The target is Ecp4, from Mycosphaerellaceae.

Target sequence: MQIPTSLLALTATLTFAVADPSFRFSEYGNGDTTCSPDNLISPSVSIDDGFGGCKQFPANTNSVQYALLEGSRAGCIVKLFTNNACNESADSEHVPAVGETKCQPPIGGGWQSVQVTCP

Starting minibinder sequence: MSIRQELREEDQWFRRKIRQYRQFIRQTRGALRQVRRRGDSPLEEALLEEELRILQDVYRRLQREFRQFQRERRRILRQL

Here is the predicted structure of the unmutated complex.
């Protein structure tokens, strides 16, 4: 009776394979406020482990653009901070829809860190 | 800072930027190949394709401006 147990384990595993949120982030410098392609600091990066950890942007970052990619769970909060340690309350919070691309203009000297939290 | 030193620093800046953008293009092409192979995100594919076009346009502009700068640098140094 080995096959029925293996099928149940495979079924349970597939049920738990819900994709984590996957984002593509781009950072813009030179005083950018509109996510102008001419002000891109570096190649965009994919972030797909967005579960409470604090991620730092390059120090010269002003505006940030992000996209919540297909296959991601919905309902995650993108929290942006003007400090580099995700300290205190976020200076911007947004819950993107799957497939949404958003340009976030800077506050103060610019965005320094991001934390994605999912309820 | 002297004019000669300023021209040397500008030359170094161009060379650094051109190398940097060549690396950016290489990285973006690699990312695009991976996304196309997975085939699970038309959005990510479109974003990388647009980014690649932008990076290539900047790279070509940098190369053109560097050639113009080199001609002007030579002209200025002859007048000194």
């Amino acid at each position: 009776m080995q096959i029925p147990t293996s099928l149940l384990a495979l079924t349970a595993t597939l049920t738990f394979a819900v994709a984590d949120p996957s984002f593509r982030f781009s950072e813009y410098g030179n005083g950018d406020t509109t996510c102008s392609p001419d002000n891109l600091i570096s190649p965009s990066v994919s972030i797909d482990d967005g579960f409470g950890g604090c991620k730092q942007f390059p120090a010269n970052t002003n505006s940030v653009q992000y996209a919540l990619l297909e296959g991601s769970r919905a309902g995650c909060i993108v929290k942006l901070f003007t400090n580099n340690a995700c300290n205190e309350s976020a200076d911007s919070e947004h819950v993107p829809a799957v497939g949404e691309t958003k340009c976030q203009p800077p506050i103060g000297g610019g965005w320094q860190s991001v934390q994605v939290t999912c309820p | 800072m002297s004019i000669r030193q300023e021209l040397r620093e500008e030359d170094q800046w161009f060379r650094r930027k051109i190398r940097q953008y060549r690396q950016f293009i290489r990285q973006t092409r690699g990312a695009l190949r991976q996304v196309r192979r997975r085939g699970d995100s038309p959005l990510e594919e479109a974003l990388l394709e647009e980014e690649l076009r932008i990076l290539q346009d900047v790279y070509r502009r940098l190369q053109r401006e560097f050639r113009q700068f080199q001609r002007e640098r030579r002209r200025i140094l002859r007048q000194l």

All structures and changes in binding described here are computed by a model, not measured.

Q: Binder S2 lies in a loop with no lasting target contact. What does S2→Q do?

A: Predicted affinity is essentially unchanged, and the starting design remains the incumbent. Glutamine makes no lasting contact either.

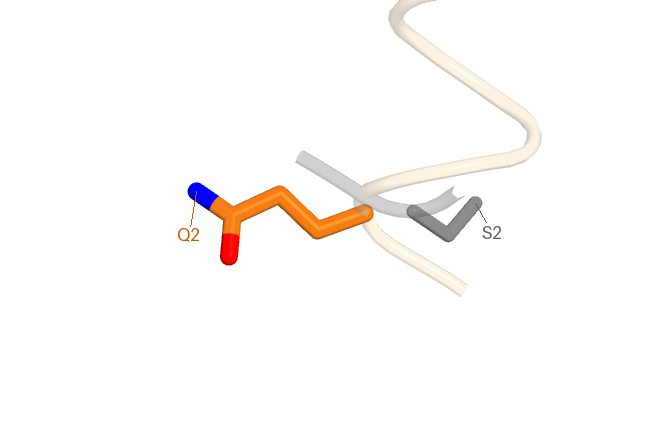
S2→Q, with the old side chain gray and the new one orange; target residues, blue in close-ups, are too distant to appear. The close-ups each come from a single predicted structure, whose polar contacts are dashed; some don't hold up in repeat predictions, and the text doesn't count them.

Q: Binder I54, in helix 2, rests against target P37. How does S2→D/I54→E fare?

A: This mutant is a far poorer predicted binder, with no reliable docked position. A charge beside the nonpolar proline ring is the likelier cause, though neither replacement is tested alone.

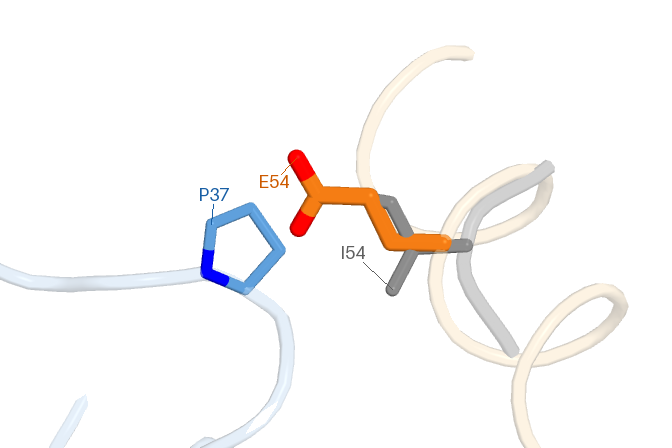
I54→E beside target P37, overlaid on the incumbent's pose.

Q: Binder A31 and V35, in helix 1, have no steady partners on the target. What comes of A31→E/V35→A?

A: Predicted affinity increases, and both replacements enter the incumbent. E31 forms a salt bridge with target R24, a plausible source of the gain, although V35→A may contribute. Binder S41 settles against target E70, while binder E44 and E51 lose packing against target R24 and L40, respectively.

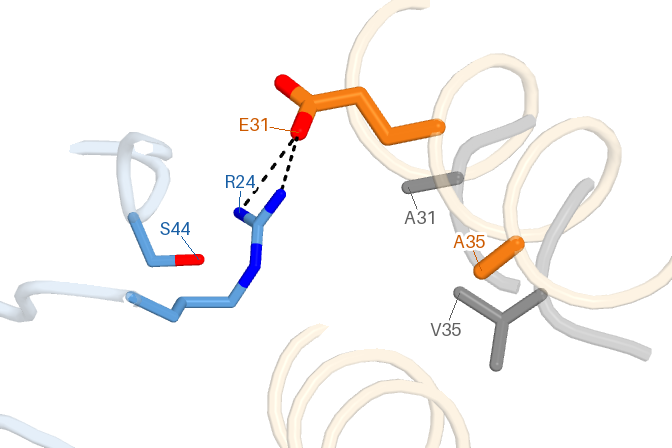
A31→E/V35→A with target R24 and S44.

Q: In helix 2, binder L43 touches target A67, L69 and G99 and has a backbone hydrogen bond to E70, while binder L48 leans on target R24. What about L43→K/L48→H?

A: The pair is expected to hurt greatly, and the model cannot place the mutant with confidence. Polar side chains probably substitute poorly for the leucines' nonpolar packing, but their effects cannot be separated.

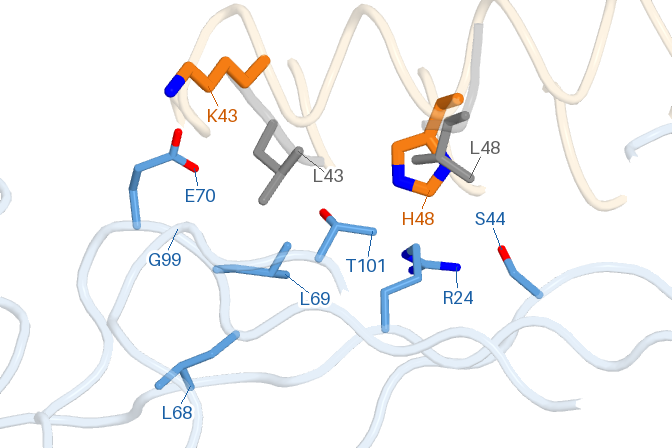
L43→K/L48→H on the incumbent's pose, near target R24, L69, E70 and G99.

Q: What if L43→P alone replaces that leucine against target A67, L69 and G99?

A: Predicted affinity decreases sharply, and no dependable binding arrangement emerges. Losing leucine's reach may be enough to explain this; proline also lacks a backbone NH for hydrogen bonding.

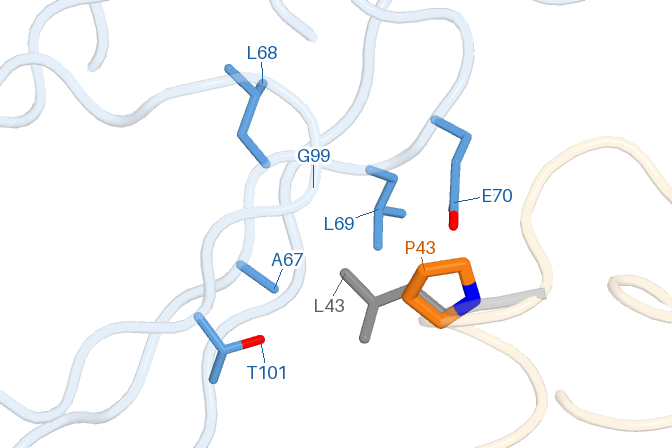
L43→P on the incumbent's pose, with target A67, L69, E70 and G99.

Q: Binder F24, in helix 1, lies against target S42 and P43. How does F24→Y compare?

A: It is predicted to bind worse. Tyrosine keeps those contacts, but binder Q27 loses its packing with target P43, so the added hydroxyl may disturb the local fit.

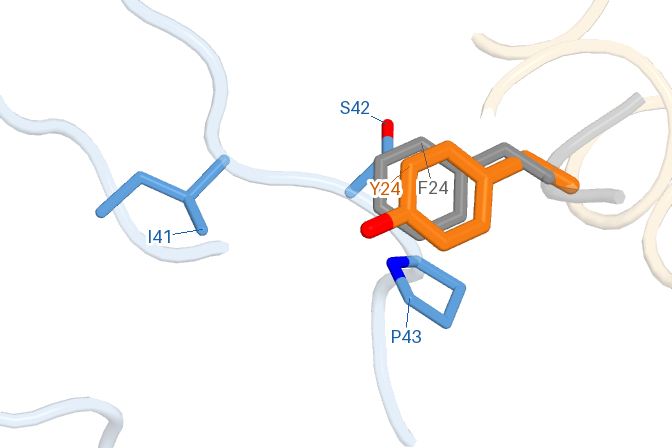
F24→Y with target I41, S42 and P43.

Q: Binder R33, in helix 1, has no regular contact with the target. What is the effect of R33→Q?

A: It is predicted to be harmless but brings no clear gain, so the incumbent stands. Glutamine also stays off the interface, suggesting that this charge matters little.

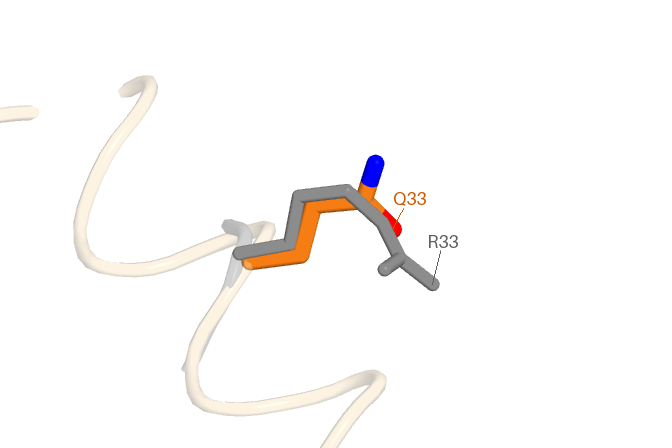
R33→Q, with no target residue near enough to show.

Q: Binder Q27, in helix 1, sits against target P43. What happens with Q27→L?

A: The mutant is predicted to bind much worse. Leucine only grazes P43; although it is more hydrophobic, its branched shape may fit less well than glutamine's.

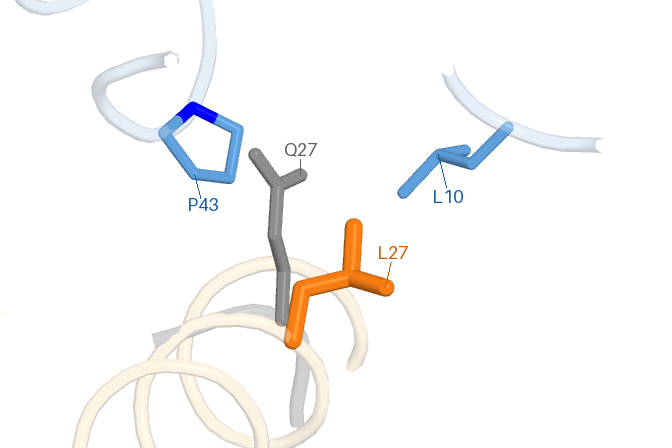
Q27→L near target P43 and L10, with the incumbent overlaid on the mutant's pose.

Q: Binder E51, in helix 2, contacts target P43 and S44, hydrogen bonding to the serine's backbone and side chain. What does E51→Y bring?

A: It is predicted to be very harmful, leaving the binding position uncertain. Tyrosine presumably cannot reproduce the way a carboxylate accepts hydrogen bonds from S44.

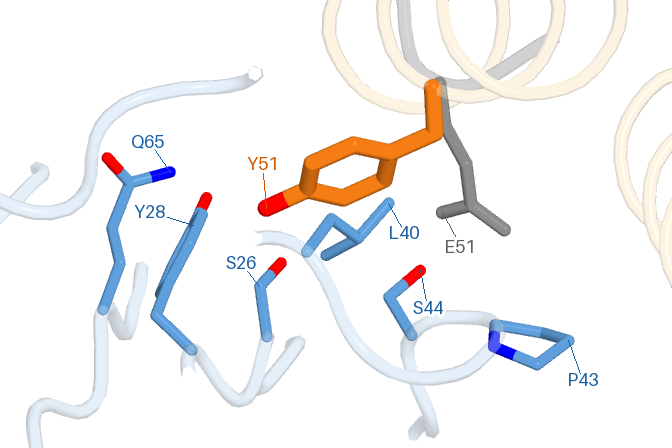
E51→Y on the incumbent's pose, with target L40, P43, S44 and Q65.

Q: Binder Y21, in helix 1, just brushes target L40. Where does Y21→F lead?

A: This mutant is a better predicted binder and becomes the incumbent. F21 has no persistent target contact, so the contacts do not explain the gain.

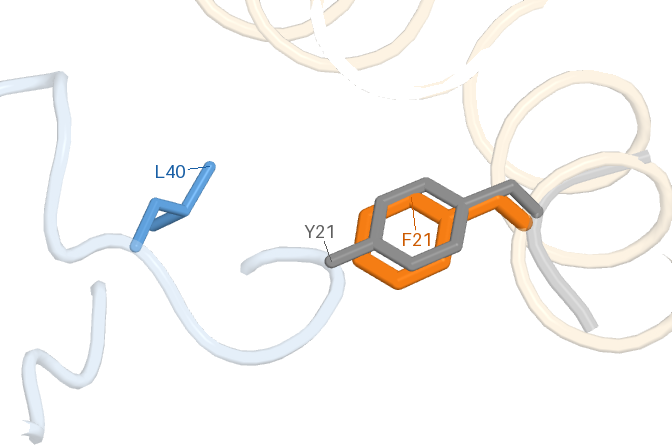
Y21→F near target L40.

Q: Binder I54 now nestles against target P37 and L40. How does I54→L perform?

A: Predicted affinity decreases steeply. Leucine keeps the contact with P37 but loses L40. Together with the earlier glutamate mutant, this suggests that the site depends on isoleucine's shape as well as its nonpolar character.

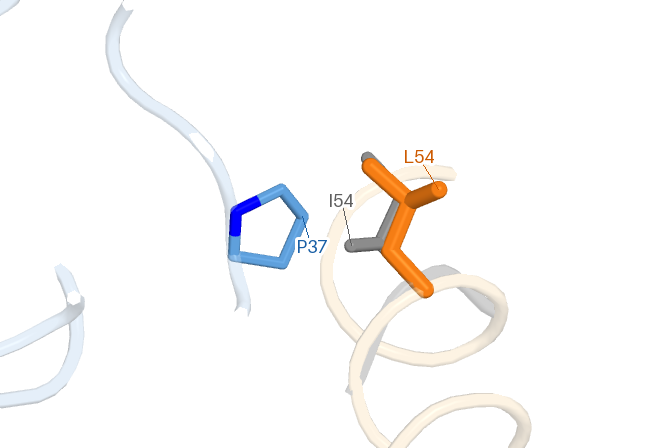
I54→L beside target P37, with the incumbent overlaid on the mutant's pose.

Q: Binder L43 meets target L69, G99 and E70; its helix 2 neighbour E44 touches target L69 and forms a salt bridge with R24. What follows from L43→V/E44→K?

A: The mutant is a much poorer predicted binder and cannot be docked reliably. Valine is shorter than leucine, and lysine puts a positive charge near target R24; either or both could be responsible.

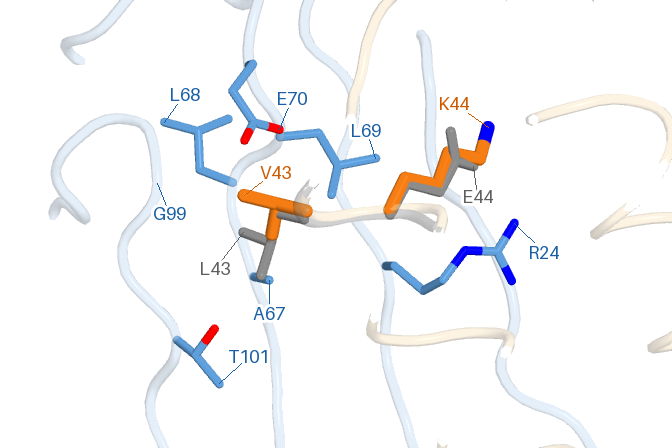
L43→V/E44→K on the incumbent's pose, with target R24, L69, E70 and G99.

Q: Binder T28, in helix 1, makes only glancing contact with target P43. What does T28→L change?

A: It is expected to hurt. Leucine now presses against P43, but binder E51 loses its own contact with that proline. The larger side chain may be gaining a contact at the expense of a more useful one.

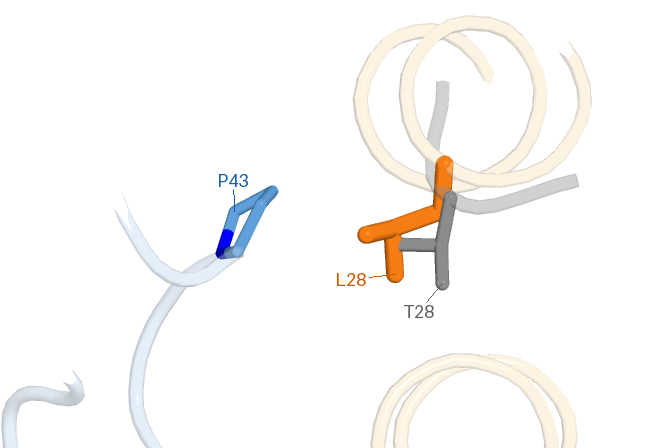
T28→L beside target P43.

Q: With binder L43 against target L69 and G99, and hydrogen bonded through the backbone to E70, how does L43→R fare?

A: The mutant is predicted to bind far worse, with no trustworthy placement. Every mutant at this position has fared similarly, which suggests that the patch suits a nonpolar side chain of leucine's size.

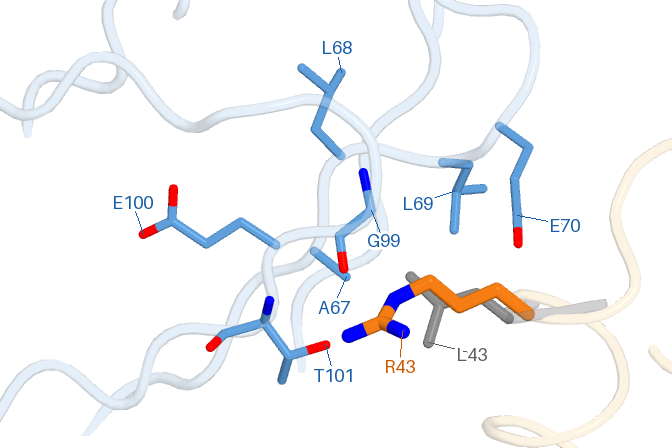
L43→R on the incumbent's pose, near target L69, E70, G99 and E100.

Q: Binder E50, in helix 2, lightly touches target P37. What is the result of E50→M?

A: The replacement is predicted to be strongly harmful. Methionine makes no sustained target contact, but losing so faint a touch hardly explains a change this large.

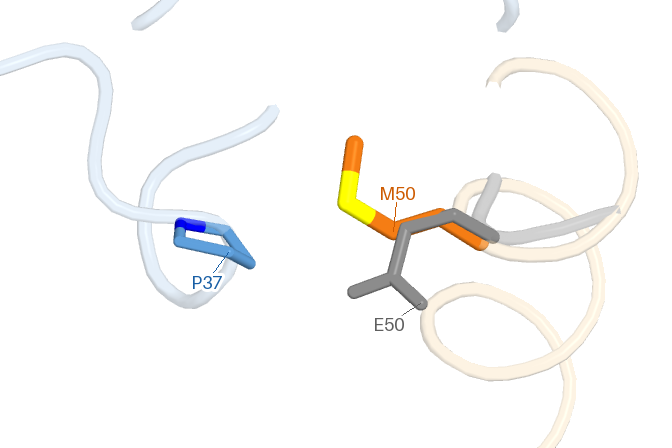
E50→M near target P37.

Q: Binder L47, in helix 2, skims target Q65, A67 and L69. What happens with L47→F?

A: It is expected to help, and it joins the incumbent. The ring lies against target R24, S44, A67 and L69, probably covering a surface that leucine could scarcely reach. Binder K17 gains a hydrogen bond to the backbone of target D38, and binder F24 reaches target L40 and I41. In exchange, binder Q27 loses packing with target P43, and target E70 loses both its packing with binder P42 and the backbone hydrogen bond with binder L43.

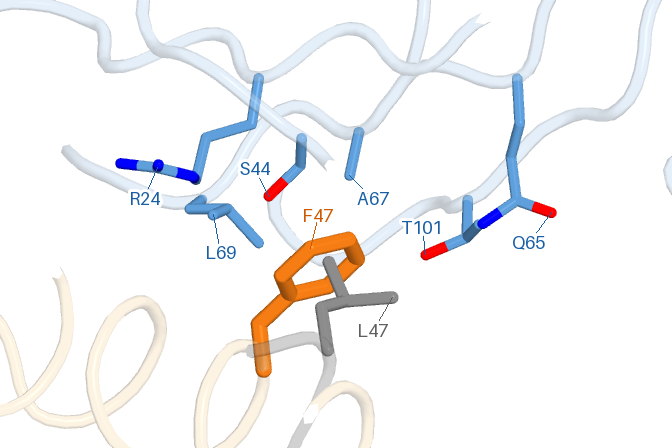
L47→F with target R24, S44, Q65, A67 and L69.

Q: Binder S41, in a loop, touches and hydrogen bonds to target E70, as binder E51 does to target S44. What does S41→A/E51→L do?

A: Predicted affinity decreases greatly. A41 still touches target E70 without the hydrogen bond, and L51 has no stable target contact. Binder L43 and E44 gain backbone hydrogen bonds to E70, evidently without compensating. Given E51→Y, losing the bonds to target S44 is a likely cause, though S41→A may share the blame.

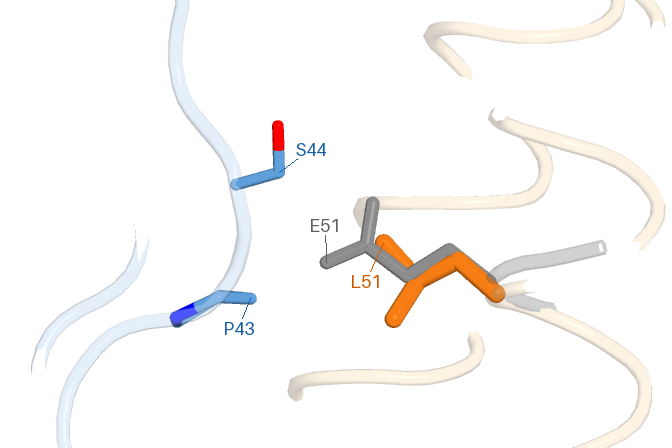
E51→L with target P43 and S44.

Q: Which design comes out best overall?

A: The one carrying Y21→F/A31→E/V35→A/L47→F, which is predicted to bind far better than the start and has a confidently modelled interface.

Final sequence: MSIRQELREEDQWFRRKIRQFRQFIRQTRGELRQARRRGDSPLEEAFLEEELRILQDVYRRLQREFRQFQRERRRILRQL

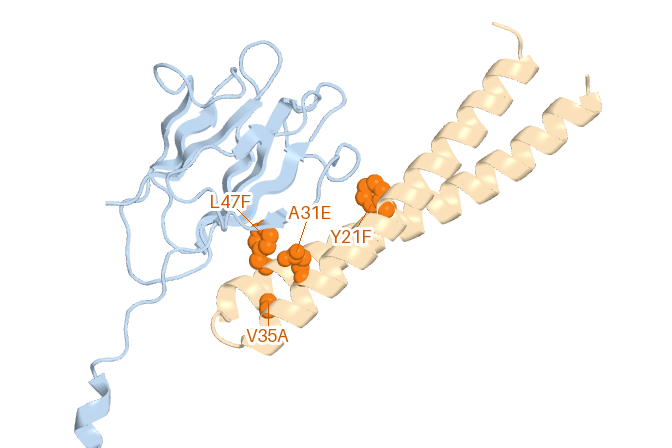
The final complex, with the target pale blue, the binder pale orange and the side chains that differ from the start as orange spheres.

Q: What does Ecp4 want from a binder?

A: The predictions favor closely fitted nonpolar side chains: phenylalanine at binder position 47 over target R24, S44, A67 and L69; phenylalanine at 24 against target L40, I41 and P43; leucine at 43 on target L69; and isoleucine at 54 on target P37.

Among polar groups, they favor glutamate at binder position 51 to hydrogen bond with target S44, and glutamates at 31 and 44 to pair with target R24. Binder S41 hydrogen bonds to target E70, while binder K17 and R61, never varied, engage target D38. Binder F21 and E50 are also preferred, for reasons the contacts leave unclear.

The predictions argue against arginine or proline at binder position 43, giving up the carboxylate at 51, and putting tyrosine at 24 or leucine at 27 or 28, all near target P43. Lysine at 44 and glutamate at 54 are suspect, though seen only in double mutants. Similar chemistry is no guarantee of fit: even I54→L carries a large predicted cost.